# A minibinder for a Pedobacter single-stranded DNA-binding protein

The target is single-stranded DNA-binding protein from Pedobacter.

Target sequence: MKNSKNSLQLVGFAGSDPKIFNLESGKRMAKLSIAVNDSYRDSEGKSKTHWFDLIFWNNKMSLVEDIVKKGTKFSIKGSLTTQTFTDKDQKTVTKTAIVVNHLEIVSPEQEEE

Starting binder sequence: DEEAEIMYRTAIRLARQLAEEGIEEEFAESSIRDLRRARRAGSPDFGDFVFSLLVGIQEIMNQ

Folding the sequences together gives this model.
Amino acid sequence: MKNSKNSLQLVGFAGSDPKIFNLESGKRMAKLSIAVNDSYRDSEGKSKTHWFDLIFWNNKMSLVEDIVKKGTKFSIKGSLTTQTFTDKDQKTVTKTAIVVNHLEIVSPEQEEE
Amino acid sequence: DEEAEIMYRTAIRLARQLAEEGIEEEFAESSIRDLRRARRAGSPDFGDFVFSLLVGIQEIMNQ
Repeated sequence: MKNSKNSLQLVGFAGSDPKIFNLESGKRMAKLSIAVNDSYRDSEGKSKTHWFDLIFWNNKMSLVEDIVKKGTKFSIKGSLTTQTFTDKDQKTVTKTAIVVNHLEIVSPEQEEE
Repeated sequence: DEEAEIMYRTAIRLARQLAEEGIEEEFAESSIRDLRRARRAGSPDFGDFVFSLLVGIQEIMNQ
């Protein structure tokens, strides 16, 4: 992976088992959400949880299939993508996701600072 | 599900563009069939499927 203009790393928990899709071409893909807690804590000691959609394309399926399940703590590296769609009435729909190129399981005993 | 329908039409258009440009033509044509099949099936995962495939098509276009 080398994209110096569009690179990110996250550590968090799987919100669900991955959704896996198999295409007629033989290509495969998975969608998984990651829950990431803020480092900042409010006056009550609570942190906000951010949810991001992860996409694993084709050969990257081996990073997640049978490895990540609901509740698994993991880290990823990838790039951010935004998809913008305009309907016939010029209404715009924008969605964001992270295309994952690297994943590692993180022991629950390891705390992110 | 209006958002999923917009994404579906976009995916069809992009797959056709790939085929017309000769880029991964077999994948593009099979993707159109996958998209039509998923739409007919009416799965609750249709939106996630279409979005995931759109991302995959974009990845191919960026190669």

Every structure here is computed, and every verdict on binding is a prediction from a modelled interface, not a measurement.

## Around the target's Trp57, Gln83 and Phe85

The first variant makes two replacements in the binder, T10M and E59M, and the modelled interface improves. In helix 1, Met10 rests against the target's Phe85, as Thr10 did. In helix 3, Glu59 touched the target's Val99, and Met59 keeps that contact while also reaching the target's Trp57. Flexible, nonpolar methionine plausibly suits these aromatic and aliphatic partners, though neither replacement can be credited separately. This variant becomes the incumbent, the design on which further replacements are made.

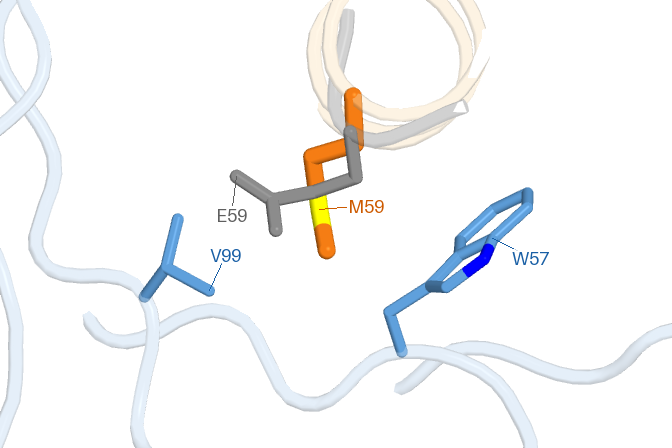
E59M beside the target's Trp57 and Val99, with the old side chain in gray, the new one in orange and target residues in blue. Dashes in these pictures mark polar contacts in a single prediction; the text goes by what most predictions agree on, which may be fewer bonds.

With Q58R, in helix 3, the modelled interface is essentially unchanged. The binder's Gln58 makes a hydrogen bond to the target's Gln83, whereas arginine only grazes that residue. This bond seems to contribute little, and the incumbent stays.

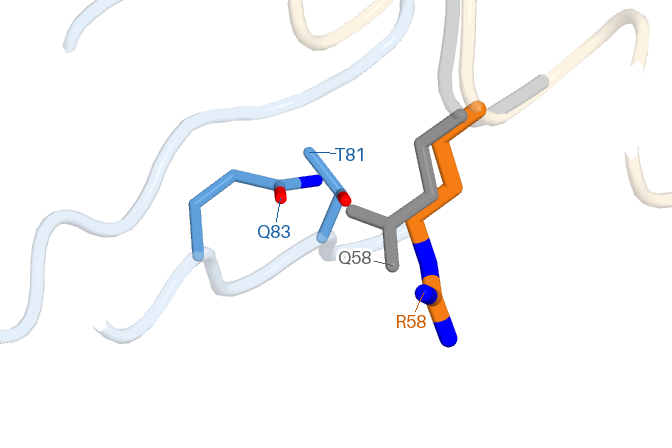
Q58R with the target's Thr81 and Gln83.

F27Y alters helix 2, and the modelled interface deteriorates sharply. The binder's Phe27 lies against the target's Lys27 and Trp57. Tyrosine adds just a hydroxyl, which may be hard to accommodate there, but the variant yields no reliable binding pose, so the explanation cannot be checked against contacts. Phe27 is retained.

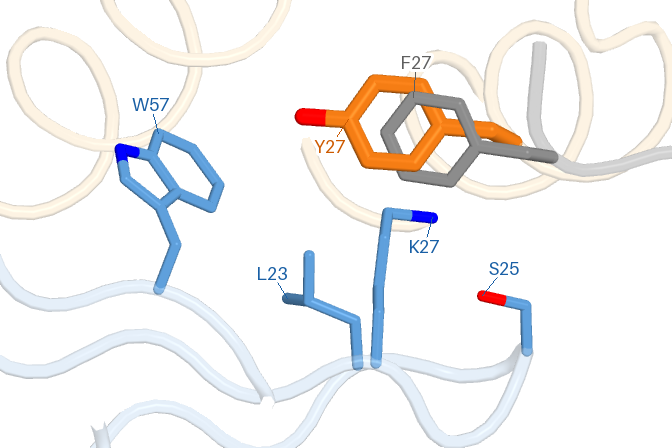
F27Y with the target's Leu23, Ser25, Lys27 and Trp57.

## The middle of helix 3

Under S52L the modelled interface improves. The binder's small, polar Ser52 touches only the target's Met29 in the incumbent. Leucine extends across the target's Phe21, Met29, Ala30, Lys31 and Ile55, apparently filling a largely nonpolar space that serine left open. A few contacts lapse elsewhere, but this variant becomes the incumbent.

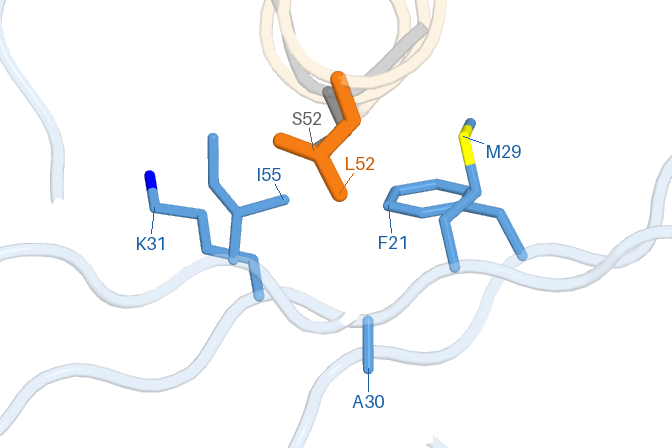
S52L among the target's Phe21, Met29, Ala30, Lys31 and Ile55.

Pairing F49L with Q58R makes the modelled interface deteriorate severely. The binder's Phe49 spans the target's Phe21, Leu23 and Met29, while leucine reaches only Phe21. The binder's Leu52 also loses the target's Ala30 and Lys31. Arg58, meanwhile, gains hydrogen bonds to the target's Gln83 and Thr84 backbone and leans on its Phe85. Since Q58R was neutral earlier, the missing ring is the likelier cause. Neither replacement is kept.

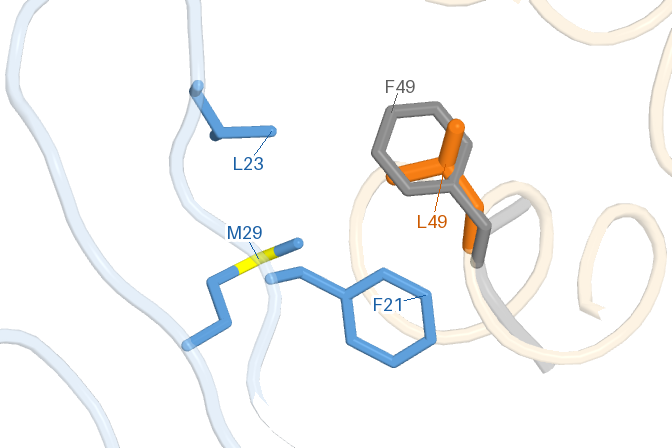
F49L with the target's Phe21, Leu23 and Met29.

The next variant combines L52F and L54I, and the modelled interface deteriorates. The binder's Phe52 keeps most of leucine's partners but loses the target's Phe21, and its neighbour Leu53 leaves the target's Leu23 and Met29. At binder position 54, contact shifts from the target's Gln83 to its Phe85. A rigid ring at 52 may crowd the site, although the two effects cannot be separated. The incumbent stands.

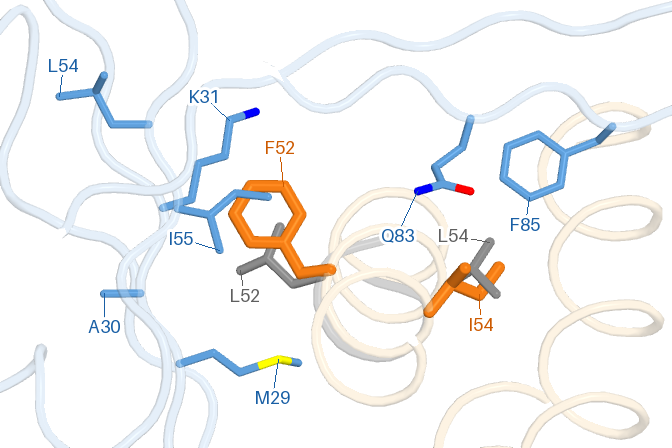
L52F and L54I with the target's Met29, Ala30, Lys31, Ile55, Gln83 and Phe85.

When F49M is made alone, the modelled interface deteriorates. Like leucine, methionine at this binder position holds the target's Phe21 but loses Leu23 and Met29. Being nonpolar is evidently insufficient, and the broad face of a ring seems necessary to cover the patch. Phe49 stays.

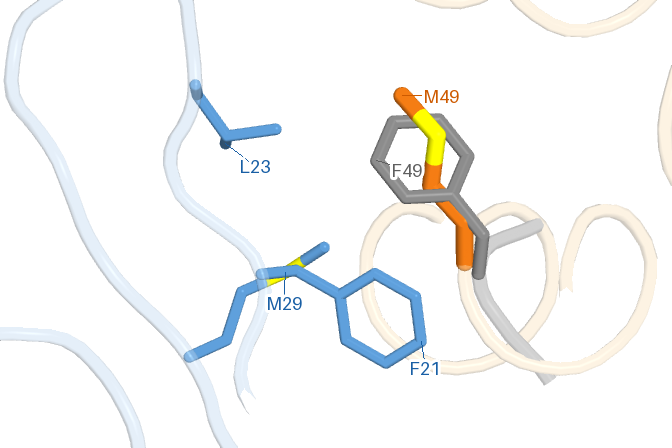
F49M with the target's Phe21, Leu23 and Met29.

Q58R, now alone on the incumbent carrying Leu52, leaves the modelled interface about level. Here the binder's Gln58 hardly meets the target's Gln83, while arginine lies against it and forms a hydrogen bond. An exposed hydrogen bond competes with water, which may be why it brings no clear benefit. The replacement is set aside, and the result points again to F49L as the costly member of the earlier pair.

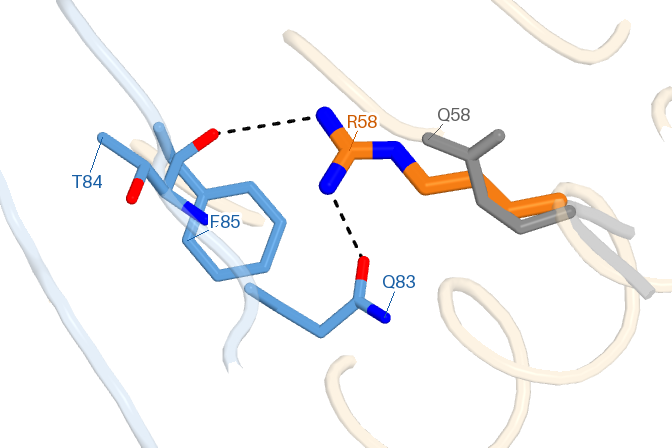
Q58R with the target's Gln83, Thr84 and Phe85.

## Acidic residues of helices 1 and 3

E3R reverses a charge in helix 1, and the modelled interface deteriorates greatly. Both side chains touch the target's Val93. However, the binder's Glu3 formed a salt bridge with the target's Lys95 in the starting design, so a positive charge may be unwelcome nearby. Helix 2 also rearranges its contacts, with the binder's Ser30, Arg33 and Asp34 losing interactions with the target's Glu24. The variant is dropped.

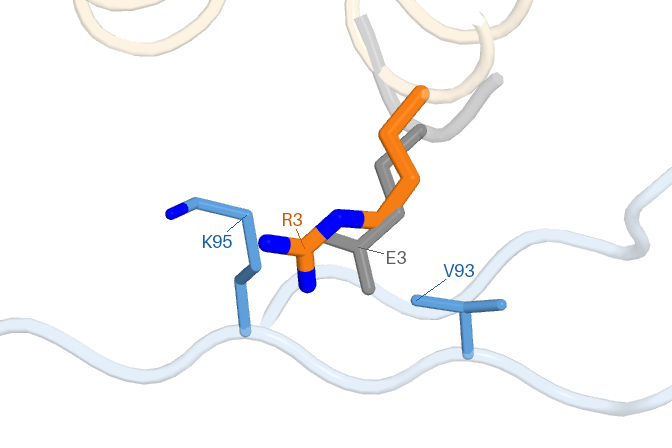
E3R with the target's Val93 and Lys95.

The modelled interface deteriorates with D45L, in helix 3. Leucine still touches the target's Lys19 and Phe21, but it cannot make the salt bridge that the binder's Asp45 forms with Lys19. That lysine probably needs a polar partner. Helix 2 again loses contacts with the target's Glu24, which may also contribute. Asp45 remains.

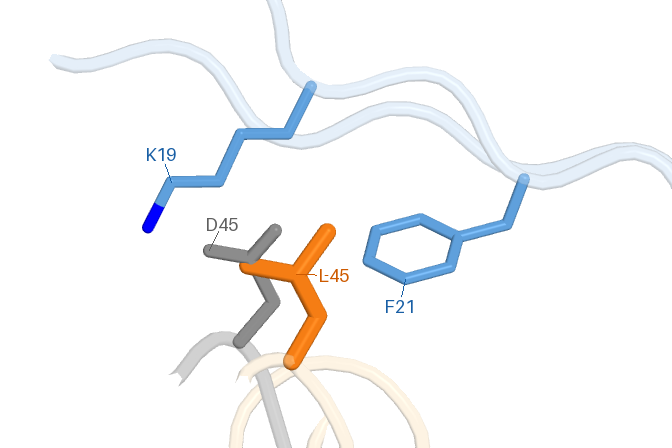
D45L with the target's Lys19 and Phe21.

For E2K, in helix 1, the modelled interface holds roughly steady. The binder's Glu2 sits near the target's negative Asp87, and Lys2 sits near its positive Lys91. One repulsion appears to be traded for another, and the incumbent is unchanged.

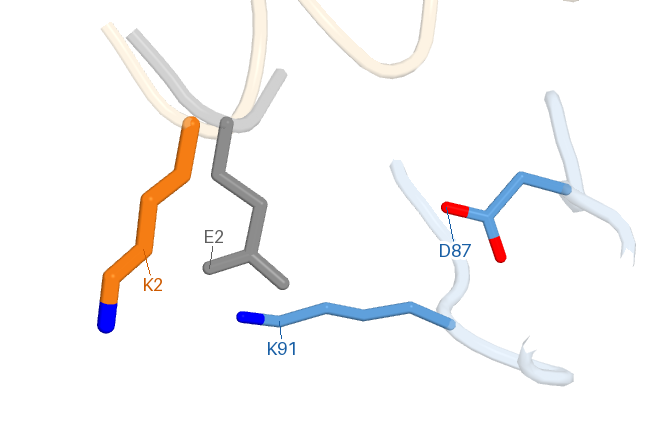
E2K with the target's Asp87 and Lys91.

## Facing the target's Phe21, Leu23 and Met29

F49A and L52Y arrive together in helix 3, and the modelled interface deteriorates steeply. The binder's Ala49 retains only the target's Phe21, while Tyr52 keeps leucine's partners apart from the target's Ala30. The binder's Phe27 also parts from the target's Trp57. A larger residue at 52 does not appear to make up for the ring removed at 49, and both replacements are discarded.

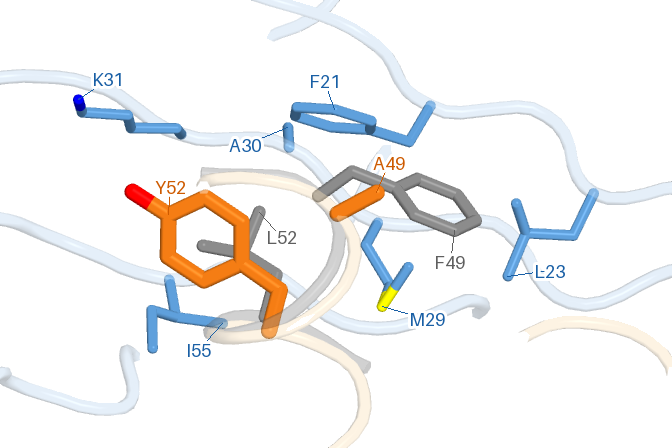
L52Y and F49A with the target's Phe21, Leu23, Met29, Ala30, Lys31 and Ile55.

With D34E and F49T, the modelled interface deteriorates by a wide margin. In helix 2, the binder's Asp34 touches the target's Leu23 and Glu24 and hydrogen-bonds to the latter's backbone. The longer glutamate loses these interactions yet stays near that like charge. The binder's Thr49 scarcely reaches the target's Phe21. Either loss could matter, and the incumbent is kept.

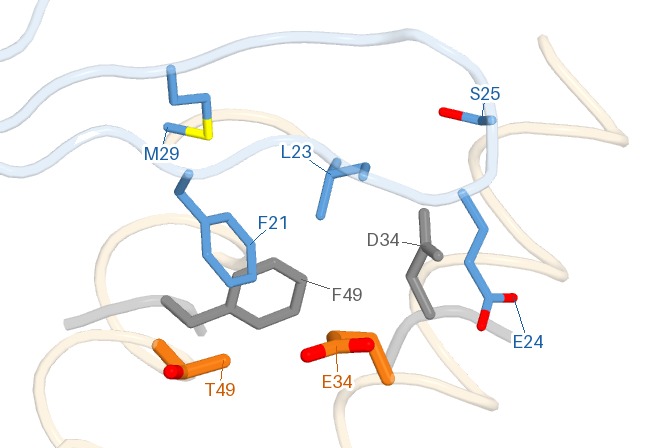
D34E and F49T with the target's Phe21, Leu23, Glu24, Ser25 and Met29.

## Along the target's Phe85 and Val93

I6L, in helix 1, makes little difference to the modelled interface. The binder's Ile6 touches the target's Phe85 and Asp87, and leucine keeps only Asp87. The lost contact may be dispensable because the binder's Met7 and Met10 also serve that ring. Ile6 stays.

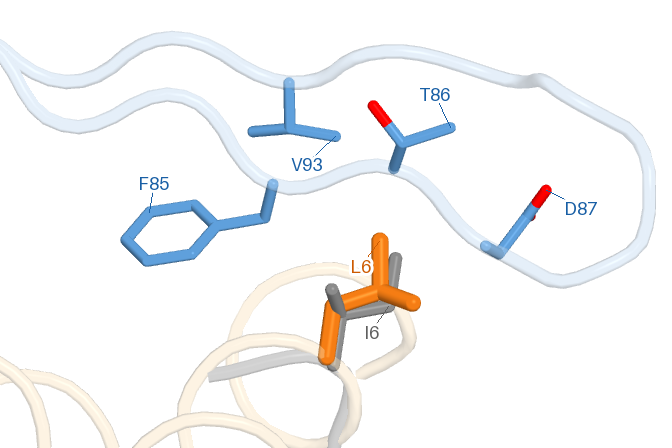
I6L with the target's Phe85, Thr86, Asp87 and Val93.

Combining E3Y with L54I improves the modelled interface. The binder's Tyr3 meets the target's Val93 as glutamate did, but offers a broad ring without arginine's positive charge. The binder's Ile54 keeps leucine's contact with the target's Gln83 and adds Phe85. A salt bridge also appears between the binder's Glu24 and the target's Lys27. Better nonpolar packing is a reasonable explanation, though neither replacement is isolated. Both pass into the new incumbent.

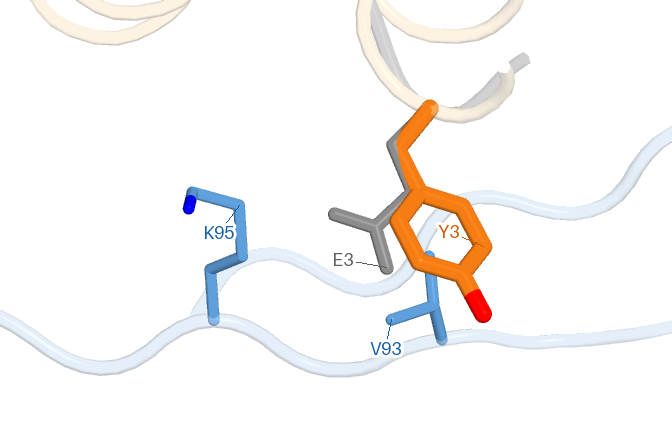
E3Y with the target's Val93 and Lys95.

## Near the target's Lys19 and Lys31

A variant carrying D48S and F49L in helix 3 sees the modelled interface deteriorate heavily. The binder's Asp48 forms salt bridges with the target's Lys19 and Lys31, whereas serine offers a hydrogen bond to Lys31 and keeps contact with the target's Phe21. The binder's Leu49 again misses the target's Leu23 and Met29. Because the other variant with F49L fared similarly, the cost of losing the charge is uncertain. The incumbent remains.

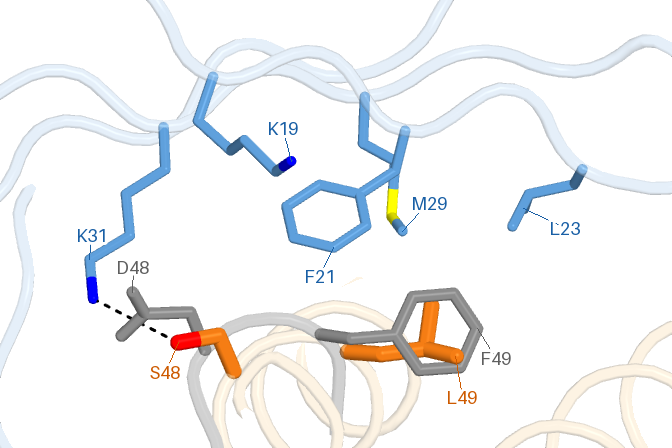
D48S and F49L with the target's Lys19, Phe21, Leu23, Met29 and Lys31.

After E24N and D45N, the modelled interface is much as before. In a binder loop, Asn24 gives up glutamate's salt bridge to the target's Lys27 and finds no lasting partner. The binder's Asn45 swaps a salt bridge to the target's Lys19 for a hydrogen bond and still touches its Phe21. Read alongside D45L, this suggests that position 45 needs polarity more than charge. Neither replacement is adopted.

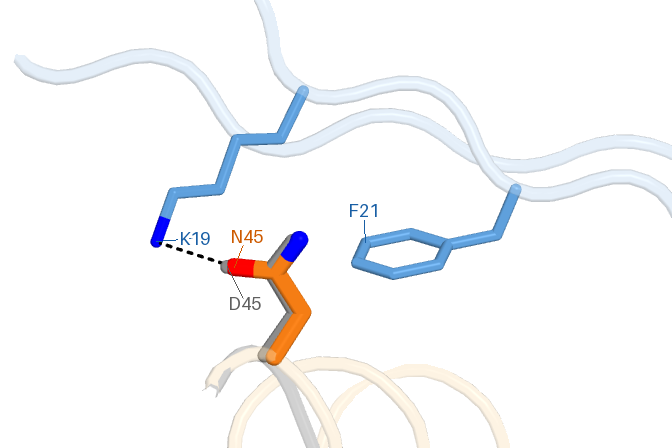
D45N with the target's Lys19 and Phe21.

L52I causes the modelled interface to deteriorate. Isoleucine keeps the target's Phe21, Met29, Lys31 and Ile55 but misses Ala30, and the binder's Asp48 loses touch with Phe21. The two side chains are isomers, so shape is the likely reason: isoleucine branches closer to the backbone and seems to fit this space less well. Leu52 is retained.

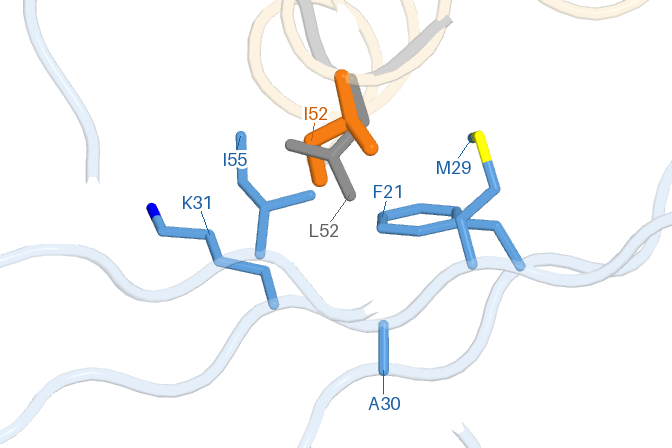
L52I with the target's Phe21, Met29, Ala30, Lys31 and Ile55.

## What this target wants from a binder

The best design carries E3Y, T10M, S52L, L54I and E59M. Its modelled interface is greatly improved over the start and is predicted with confidence.

Final binder sequence: DEYAEIMYRMAIRLARQLAEEGIEEEFAESSIRDLRRARRAGSPDFGDFVFLLIVGIQMIMNQ

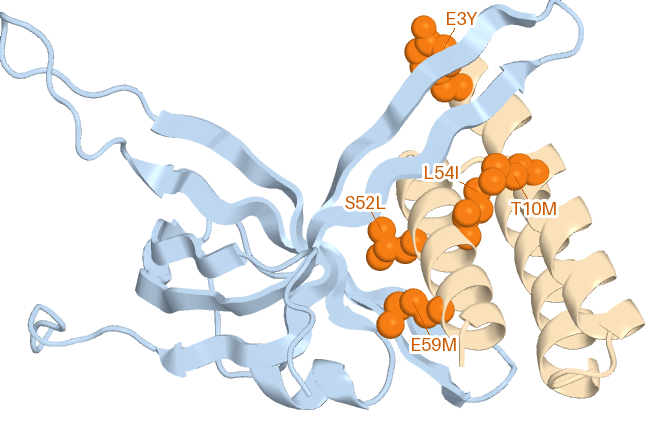
The whole final complex, with the target in pale blue, the binder in pale orange and side chains that differ from the start as orange spheres.

The predictions favor a nonpolar centre built on the binder's helix 3. Phe49 covers the target's Phe21, Leu23 and Met29, Leu52 fills the space beside it, and Phe27 from helix 2 meets the target's Trp57. They also favor, as pairs, binder Met10 with Met59 and Tyr3 with Ile54, which supply nonpolar surface to the target's Phe85, Trp57, Val99 and Val93.

At the rim, the predictions favor a polar residue at binder position 45, facing the target's Lys19. Keeping the binder's Asp34 and Asp48 is prudent, though neither was tested alone. Binder positions 2, 6 and 58 tolerate the replacements tried.

For predicted binding, avoid giving up the ring at binder position 49, adding a hydroxyl at 27, or placing arginine at 3 or leucine at 45. At 52, leucine is favored over serine and isoleucine, and aromatic rings, tried only alongside other replacements, show no promise.